The target is the transcriptional repressor NrdR from an Actinomycetes bacterium: MHRFTTFERMDEVPLMITKTKGTRESFDRGKLISGVMAAAKGRPIDDDAVNALADSVEEELRLGGGGDVPSTRVGLAVLDRLRELDEVAYMRFASVYKNFDGAQDFQREAALLDKSPVS

The starting antibody Fv, numbered sequentially along each of its VH and VL chains: VH: QVQLVQSGAEVKKPGASVKVSCKASGYTFFIYKLNWVRQAPGQGLEWMGWILFYNGRTNYAQKVQGRVTMTADTSTSTAYMDLRSLRSDDTAVYYCARLGVRLSSLSDNYQAVWGQGTTVTVSS VL: DIVMTQTPLSLSVTPGQPASISCKSSQSLLNIIELNDLYWYLQKPGQPPQLLIYEASNRASGVPDRFSGSGSGTDFTLKISRVEAEDVGIYYCMQRRVSPYTFGQGTKVEIK

This is the structural model for those sequences.
């Protein structure tokens, strides 16, 4: 259906995330989206808004010069956009962010918040 | 590049209405709030409210509640601020603004974008 | 509403000398992730406001390093290490911690 171009191949260069302890891992867009959706559970935020947020975060991280990205910068980028979209989702994500180091940690703690009996 | 471009100056009589437009370009604007801020001659900045393009949700300052309506047209990337029942103390420059977004966390930090301002004069 | 109080309201500074502006808020501006929702703007004559400092202490894109912000909670300071002619204008602090967003009264900076 859709063709890719040379620029799309360049856009597939992995972003590397450095945890506070020095561990490195590749950026995982799917994990970021899952964490955001967990924080936004029950909120009036649709898939288009979540994908636009993820696109904006990924673009910000890539424009940072191509080096390794500190994991705390990923969390701040997400929080920056969530504050605009929905205050409740923002506060849920921020509570998890305070206890974590990096985007991967956000996904685990957002999933813990998702255990609430309300949906 | 992010830009906010506003409609031109208006002269109105007390009791009339004014509608100021603000066209956004250069970014995924629908997930961001657009704020309206005004400044009376020789006075400071006064926040009037915001609209979220995504769903049209608004938040108005109490001082203008009941007289203001903020709207957005996502198909044209344009927001509007309609202020009714104008009084002489509504004379001001009206700005639209995106009050801050991280554009790049490693090289470019944080930018706010303001429109050029729209002068509204309310006189008898 | 959070009241933002700036002092002084006016400064006249010899070129090349430092300037310091205080902003005090009636409530803490620390958010849930312990960042201050405090921003400094400069409005040059005839122009819209431009962002100088975000989150109390970080310079916005393109802002010279002679501008610095400090403080936390309710007490904040903007410093200009060496005032230049292009720094003339009105400086505002602003909070985004809670709605309504509020500005300080402004501090007019002039060259004498």
């Amino acid at each position: 259906m859709h063709r890719f171009t040379t620029f799309e191949r360049m856009d597939e260069v992995p972003l590397m995330i450095t945890k506070t302890k020095g561990t490195r891992e590749s950026f995982d867009r799917g994990k970021l989206i899952s964490g955001v959706m967990a924080a936004a559970k029950g909120r009036p935020i649709d898939d288009d808004a979540v994908n636009a947020l993820a696109d904006s975060v990924e673009e910000e991280l890539r424009l940072g010069g191509g080096g390794d990205v500190p994991s705390t910068r990923v969390g701040l980028a997400v929080l920056d956009r969530l504050r605009e979209l929905d205050e409740v989702a923002y506060m849920r994500f921020a509570s998890v962010y305070k206890n974590f180091d990096g985007a991967q940690d956000f996904q685990r703690e957002a999933a813990l918040l998702d255990k609430s009996p309300v949906s | 590049q992010v830009q906010l471009v506003q409609s031109g100056a208006e002269v109105k009589k007390p009791g009339a209405s004014v509608k100021v437009s603000c066209k956004a370009s250069g970014y995924t604007f629908f997930i961001y709030k657009l704020n309206w801020v005004r400044q009376a001659p020789g006075q400071g900045l006064e926040w009037m409210g915001w609209i979220l393009f995504y769903n049209g949700r608004t938040n108005y300052a109490q001082k203008v509640q009941g007289r203001v309506t903020m709207t957005a047209d996502t198909s044209t990337s344009t927001a509007y601020m309609d202020l009714r029942s104008l009084r002489s103390d509504d004379t001001a420059v009206y700005y639209c603004a995106r009050l801050g977004v991280r554009l790049s966390s490693l090289s470019d930090n944080y930018q706010a974008v303001w429109g050029q301002g729209t002068t509204v004069t309310v006189s008898s | 509403d959070i009241v933002m109080t700036q002092t002084p309201l006016s400064l006249s500074v010899t070129p090349g000398q430092p300037a310091s502006i205080s902003c005090k808020s009636s409530q803490s501006l620390l958010n849930i992730i312990e960042l201050n929702d405090l921003y400094w703007y400069l409005q040059k004559p005839g122009q819209p406001p431009q962002l100088l400092i975000y989150e109390a202490s970080n310079r916005a894109s393109g802002v010279p390093d002679r501008f610095s912000g400090s403080g936390s909670g309710t007490d904040f300071t903007l410093k200009i290490s060496r005032v230049e002619a292009e720094d003339v204008g009105i400086y505002y602090c602003m909070q985004r911690r809670v709605s309504p967003y509020t500005f300080g009264q402004g501090t007019k900076v002039e060259i004498k």

All structures and outcomes here come from computational prediction, and none is measured.

The first candidate carries VH p.Leu106Met in CDR-H3, where leucine has no stable contact with the target. It ranks level with the starting design, which is retained. Methionine reaches target Gly64 and Val69, apparently to little benefit.

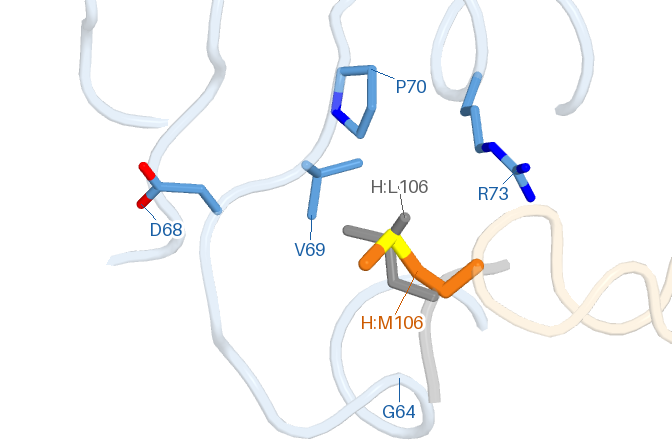
VH p.Leu106Met, with the old side chain gray, the new one orange, and target residues including Gly64 and Val69 blue. In every panel, a dashed line is a polar contact in that particular model; the text goes by what most predictions agree on, which may be fewer bonds.

The next pairs VH p.Gly100Ser in CDR-H3 with VL p.Arg97Leu in CDR-L3; neither original residue consistently touches the target. It ranks higher and becomes the best design so far. Serine rests against target Glu84, and leucine grazes target Arg83. The added contact or the removal of a positive charge near Arg83 could explain the gain, but the two are not separated.

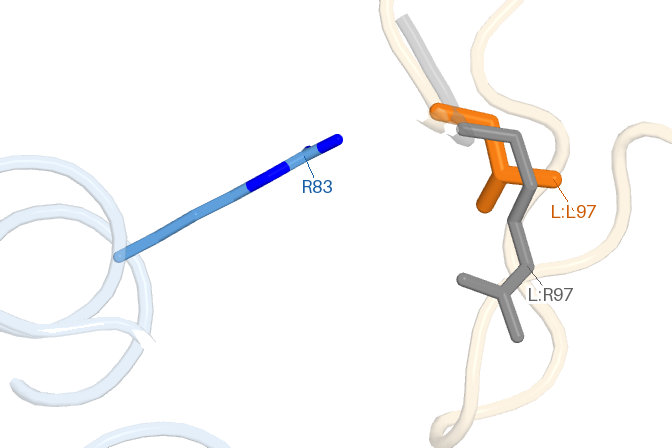
VL p.Arg97Leu with target Arg83.

VH p.Tyr32Phe removes the hydroxyl from a CDR-H1 ring lying against target Glu84. This candidate ranks higher, and the mutation is carried forward. Phenylalanine contacts both Glu84 and Arg81 of the target, perhaps settling more easily along their side chains without a polar group to accommodate.

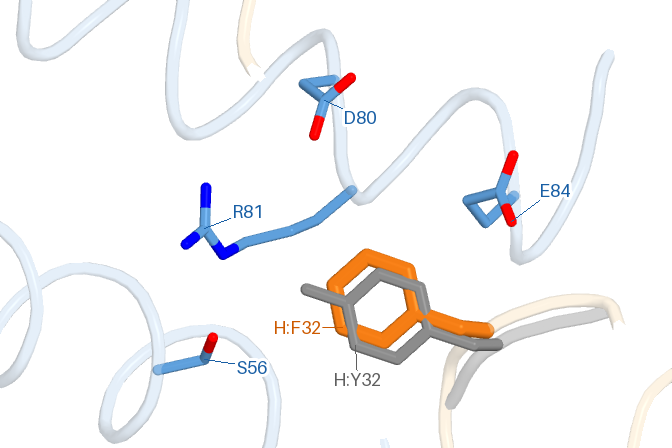
VH p.Tyr32Phe with target Ser56, Asp80, Arg81 and Glu84.

In CDR-L1, VL p.Ile33Asp replaces a side chain packed against target Leu79 and Tyr97. The result ranks lower and is dropped. Aspartate forms a hydrogen bond with target Tyr90, which probably cannot repay the lost hydrophobic packing and the cost of placing a charge there.

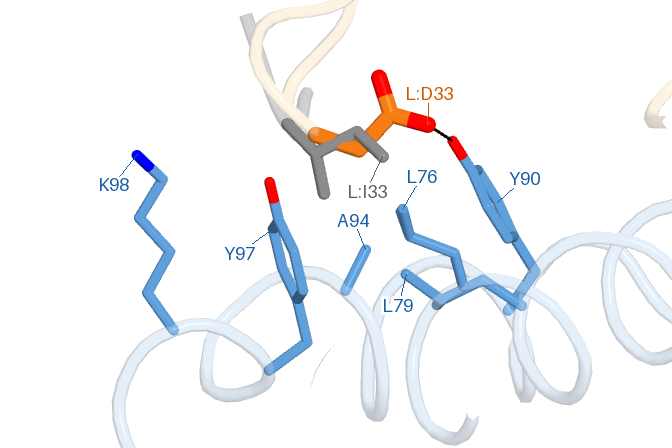
VL p.Ile33Asp with target Leu79, Tyr90 and Tyr97.

VH p.Phe30Gly removes a CDR-H1 ring that only brushes target Asp48 and Ala52. It ranks lower, so phenylalanine stays. Glycine makes no lasting contact, but losing such light contacts hardly explains the result; a more flexible loop may contribute.

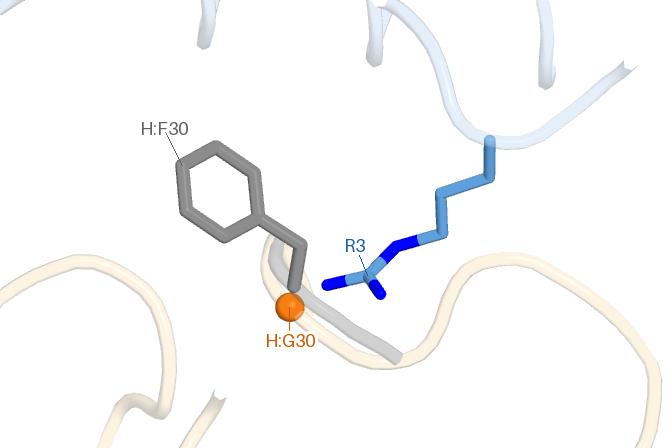
VH p.Phe30Gly with target Arg3, the old binder overlaid on the new pose.

VH p.Leu52Met alters the CDR-H2 residue that sits against target Leu85. The candidate ranks lower and is set aside. Methionine still contacts Leu85, and VL Glu34 gains a salt bridge to target Lys98, so the contacts do not account for the decline. The branched, less flexible leucine may fit more snugly.

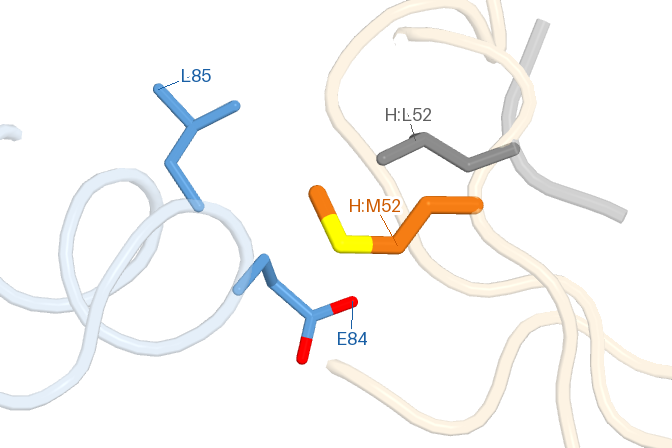
VH p.Leu52Met with target Glu84 and Leu85.

VH p.Leu103Phe enlarges a CDR-H3 side chain touching target Leu76. The ranking is essentially unchanged, and leucine is kept. Phenylalanine meets the same residue, while VH Asn109 picks up target Leu63. Either hydrophobic side chain seems adequate here.

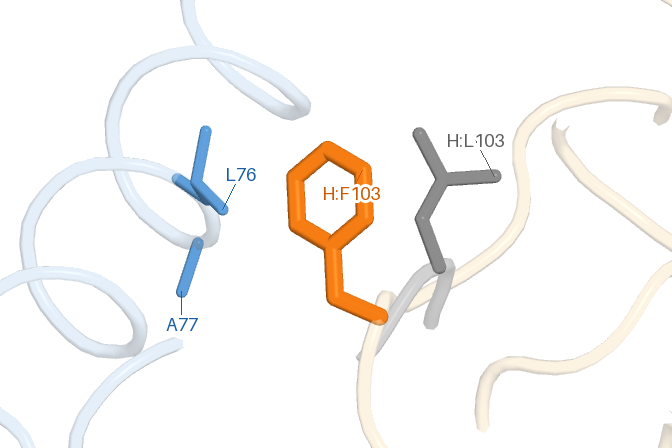
VH p.Leu103Phe with target Leu76 and Ala77.

VH p.Ser100Tyr and VH p.Ser104Glu together replace CDR-H3 serines that contact target Glu84 and Arg73, respectively. The pair ranks alongside the best design so far and is not adopted. Tyrosine hydrogen-bonds to target Asp80 and Arg81, and glutamate forms a salt bridge with Arg73 but lies close to target Glu60. That repulsion, with the cost of stripping water from polar groups, may cancel the gains.

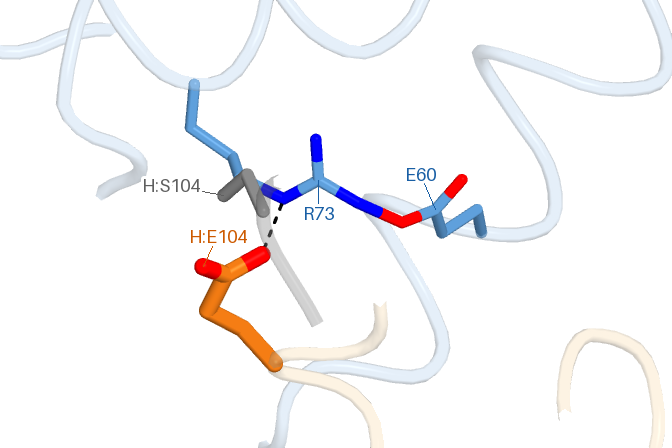
VH p.Ser104Glu with target Glu60 and Arg73, the old binder overlaid on the new pose.

VH p.Leu106Ile changes a leucine that, in the best design so far, rests on target Arg73. The rank holds steady, and leucine remains. Isoleucine contacts target Leu63 and Gly64 instead. As with methionine, the exact hydrophobic shape appears to matter little.

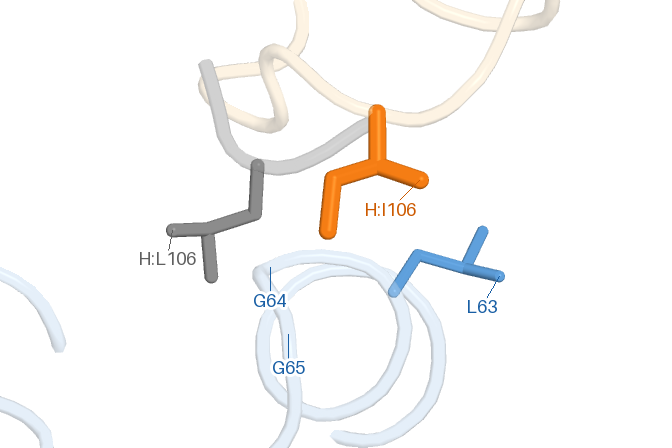
VH p.Leu106Ile with target Leu63, Gly64 and Gly65, the old binder overlaid on the new pose.

VH p.Ile31Leu reshapes a CDR-H1 residue nestled among target Ala52, Leu53, Arg81 and Leu85. It ranks about the same and is not taken forward. Leucine keeps only Ala52 and Leu85, while VH Ser100 and the backbone of VH Ser104 gain hydrogen bonds to target Glu84 and Asp80, respectively. These may offset the reduced packing.

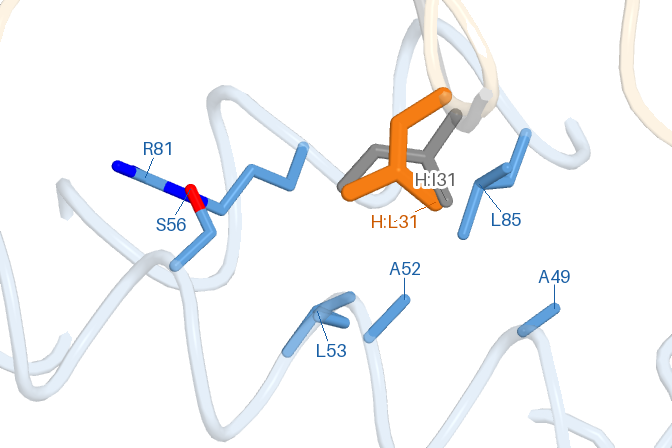
VH p.Ile31Leu with target Ala52, Leu53, Arg81 and Leu85.

VH p.Ile31Arg puts a long, charged side chain in place of the isoleucine on that same patch. This candidate ranks far lower and is discarded. Arginine merely skims target Ala52 and Glu84, the binder shifts, and neighbouring VH Phe32 and VH Lys33 lose their packing against target Arg81 and Glu84, respectively. The largely hydrophobic patch probably cannot accommodate the charge, especially beside Arg81.

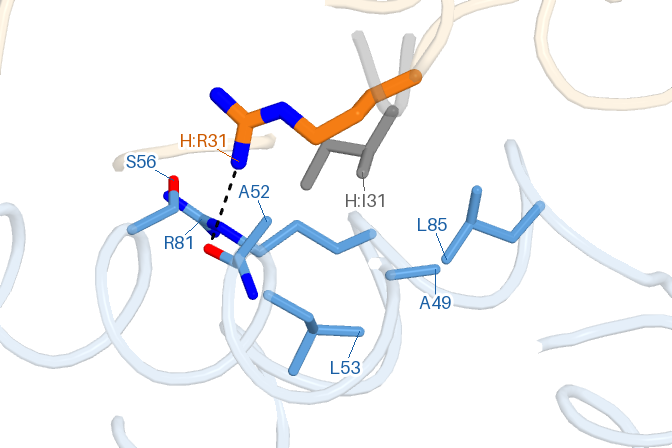
VH p.Ile31Arg with target Ala52, Leu53, Arg81 and Leu85.

VL p.Leu97Val shortens the CDR-L3 residue that grazes target Arg83. No appreciable change in rank follows, so leucine is retained. Valine touches Arg83 just as lightly, suggesting little dependence on side-chain length.

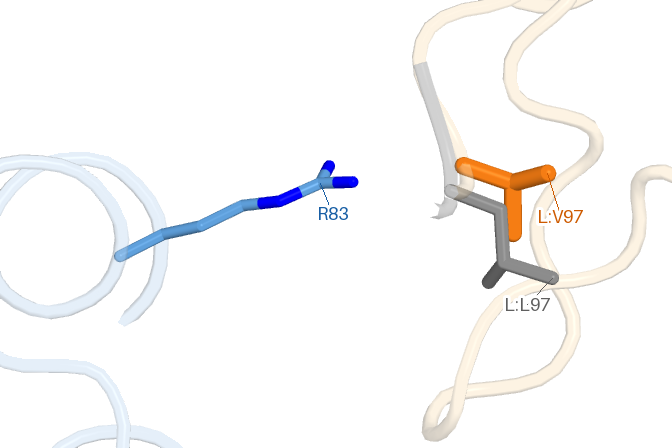
VL p.Leu97Val with target Arg83.

VL p.Leu97Trp brings a large ring to the same marginal contact with target Arg83. It ranks on a par with leucine, which again stays. Tryptophan packs more fully against Arg83, so extra contact here seems to add little. All three uncharged residues serve similarly.

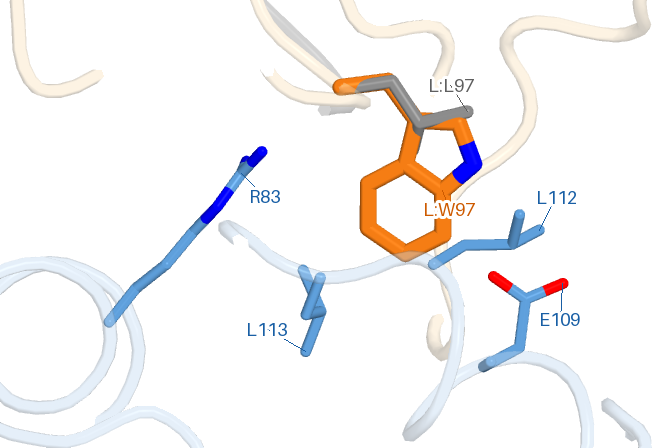
VL p.Leu97Trp with target Arg83, Glu109, Leu112 and Leu113, the old binder overlaid on the new pose.

VH p.Ser100Gly and VH p.Leu106Glu jointly replace residues lying against target Glu84 and Arg73, respectively. The combination ranks lower, and neither mutation is kept. Glycine loses the Glu84 contact, glutamate only brushes target Gly64 and Arg73, and the binder moves, with VL Ile32 leaving target Met91. Lost packing at either mutated position could be responsible.

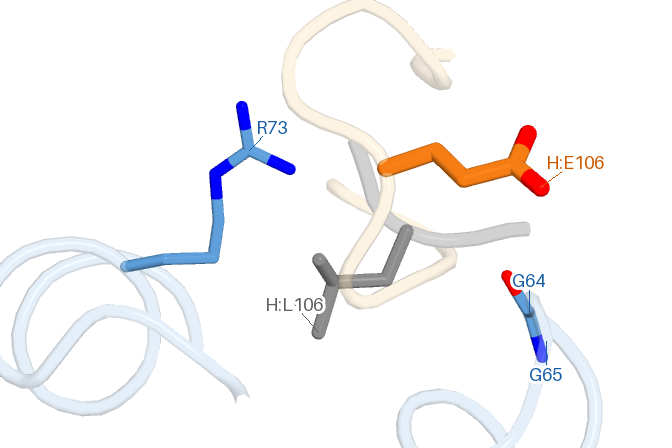
VH p.Leu106Glu with target Gly64, Gly65 and Arg73, the old binder overlaid on the new pose.

Another candidate combines VH p.Ile31Trp, at the patch around target Ala52 and Leu85, with VL p.Glu34Gln, where the CDR-L1 glutamate lightly touches target Lys98. It ranks lower, leaving the best design so far unchanged. Tryptophan keeps target Ala52, Leu53 and Leu85 but not Arg81, and glutamine has no persistent contact. VH Phe32 also loses target Arg81. The bulky ring may disturb its neighbours, or the lost attraction to Lys98 may matter.

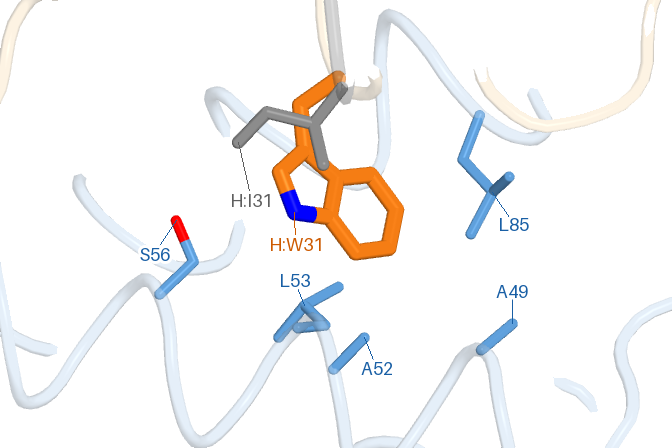
VH p.Ile31Trp with target Ala52, Leu53 and Leu85, the old binder overlaid on the new pose.

VH p.Arg102Tyr replaces a CDR-H3 arginine that contacts target Glu60 but sits near the like charge of target Arg81. The candidate ranks higher and is adopted. Tyrosine lies against target Asp80 and Arg81, and the binder repositions, bringing VH Phe29 onto target Ala52, Asp55 and Ser56 while VH Phe32 leaves Arg81. Relief of charge repulsion and the new aromatic packing probably both contribute.

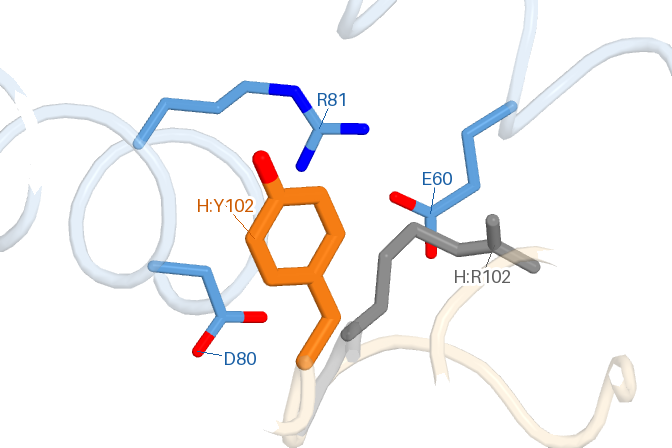
VH p.Arg102Tyr with target Glu60, Asp80 and Arg81.

The best design overall carries VH p.Tyr32Phe, p.Gly100Ser and p.Arg102Tyr with VL p.Arg97Leu. It ranks far higher than the start, and its interface is predicted with confidence. Its sequence is: VH: QVQLVQSGAEVKKPGASVKVSCKASGYTFFIFKLNWVRQAPGQGLEWMGWILFYNGRTNYAQKVQGRVTMTADTSTSTAYMDLRSLRSDDTAVYYCARLSVYLSSLSDNYQAVWGQGTTVTVSS VL: DIVMTQTPLSLSVTPGQPASISCKSSQSLLNIIELNDLYWYLQKPGQPPQLLIYEASNRASGVPDRFSGSGSGTDFTLKISRVEAEDVGIYYCMQRLVSPYTFGQGTKVEIK

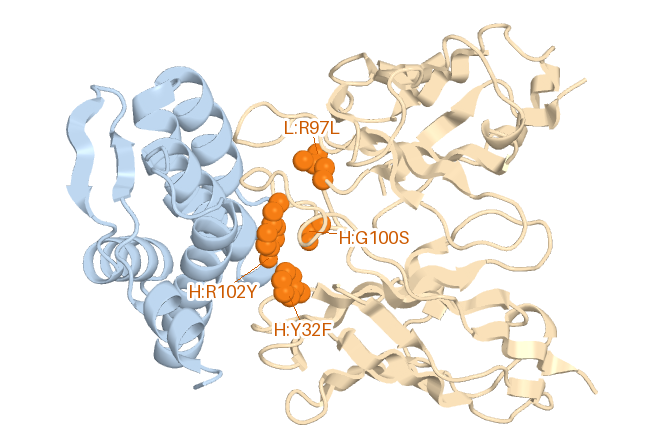
The final complex, with the target pale blue, the binder pale orange and the side chains that differ from the start as orange spheres.

Against this mostly helical surface, the predictions favor medium-sized aliphatic residues on the patch formed by target Ala52, Leu53 and Leu85: isoleucine or leucine at VH 31, and leucine over methionine at VH 52. Along the charged stretch from target Asp80 to Glu84, they favor tyrosine over arginine at VH 102 and, as a pair, serine at VH 100 with an uncharged residue at VL 97. In the final model, VH Phe29 adds aromatic packing, VH Lys33, Ser100 and Ser104 supply hydrogen bonds, and VL Asp37 and Arg96 form salt bridges with target Arg83 and Glu84, respectively. Phenylalanine at VH 30 and 32 and isoleucine at VL 33 are preferred where tested, although none is among the final contacts.

The predictions disfavor charge on hydrophobic patches, above all arginine at VH 31 and also aspartate at VL 33, as well as glycine at VH 30. Hydrophobic swaps at VH 103, VH 106 and VL 97 are tolerated but bring no predicted gain.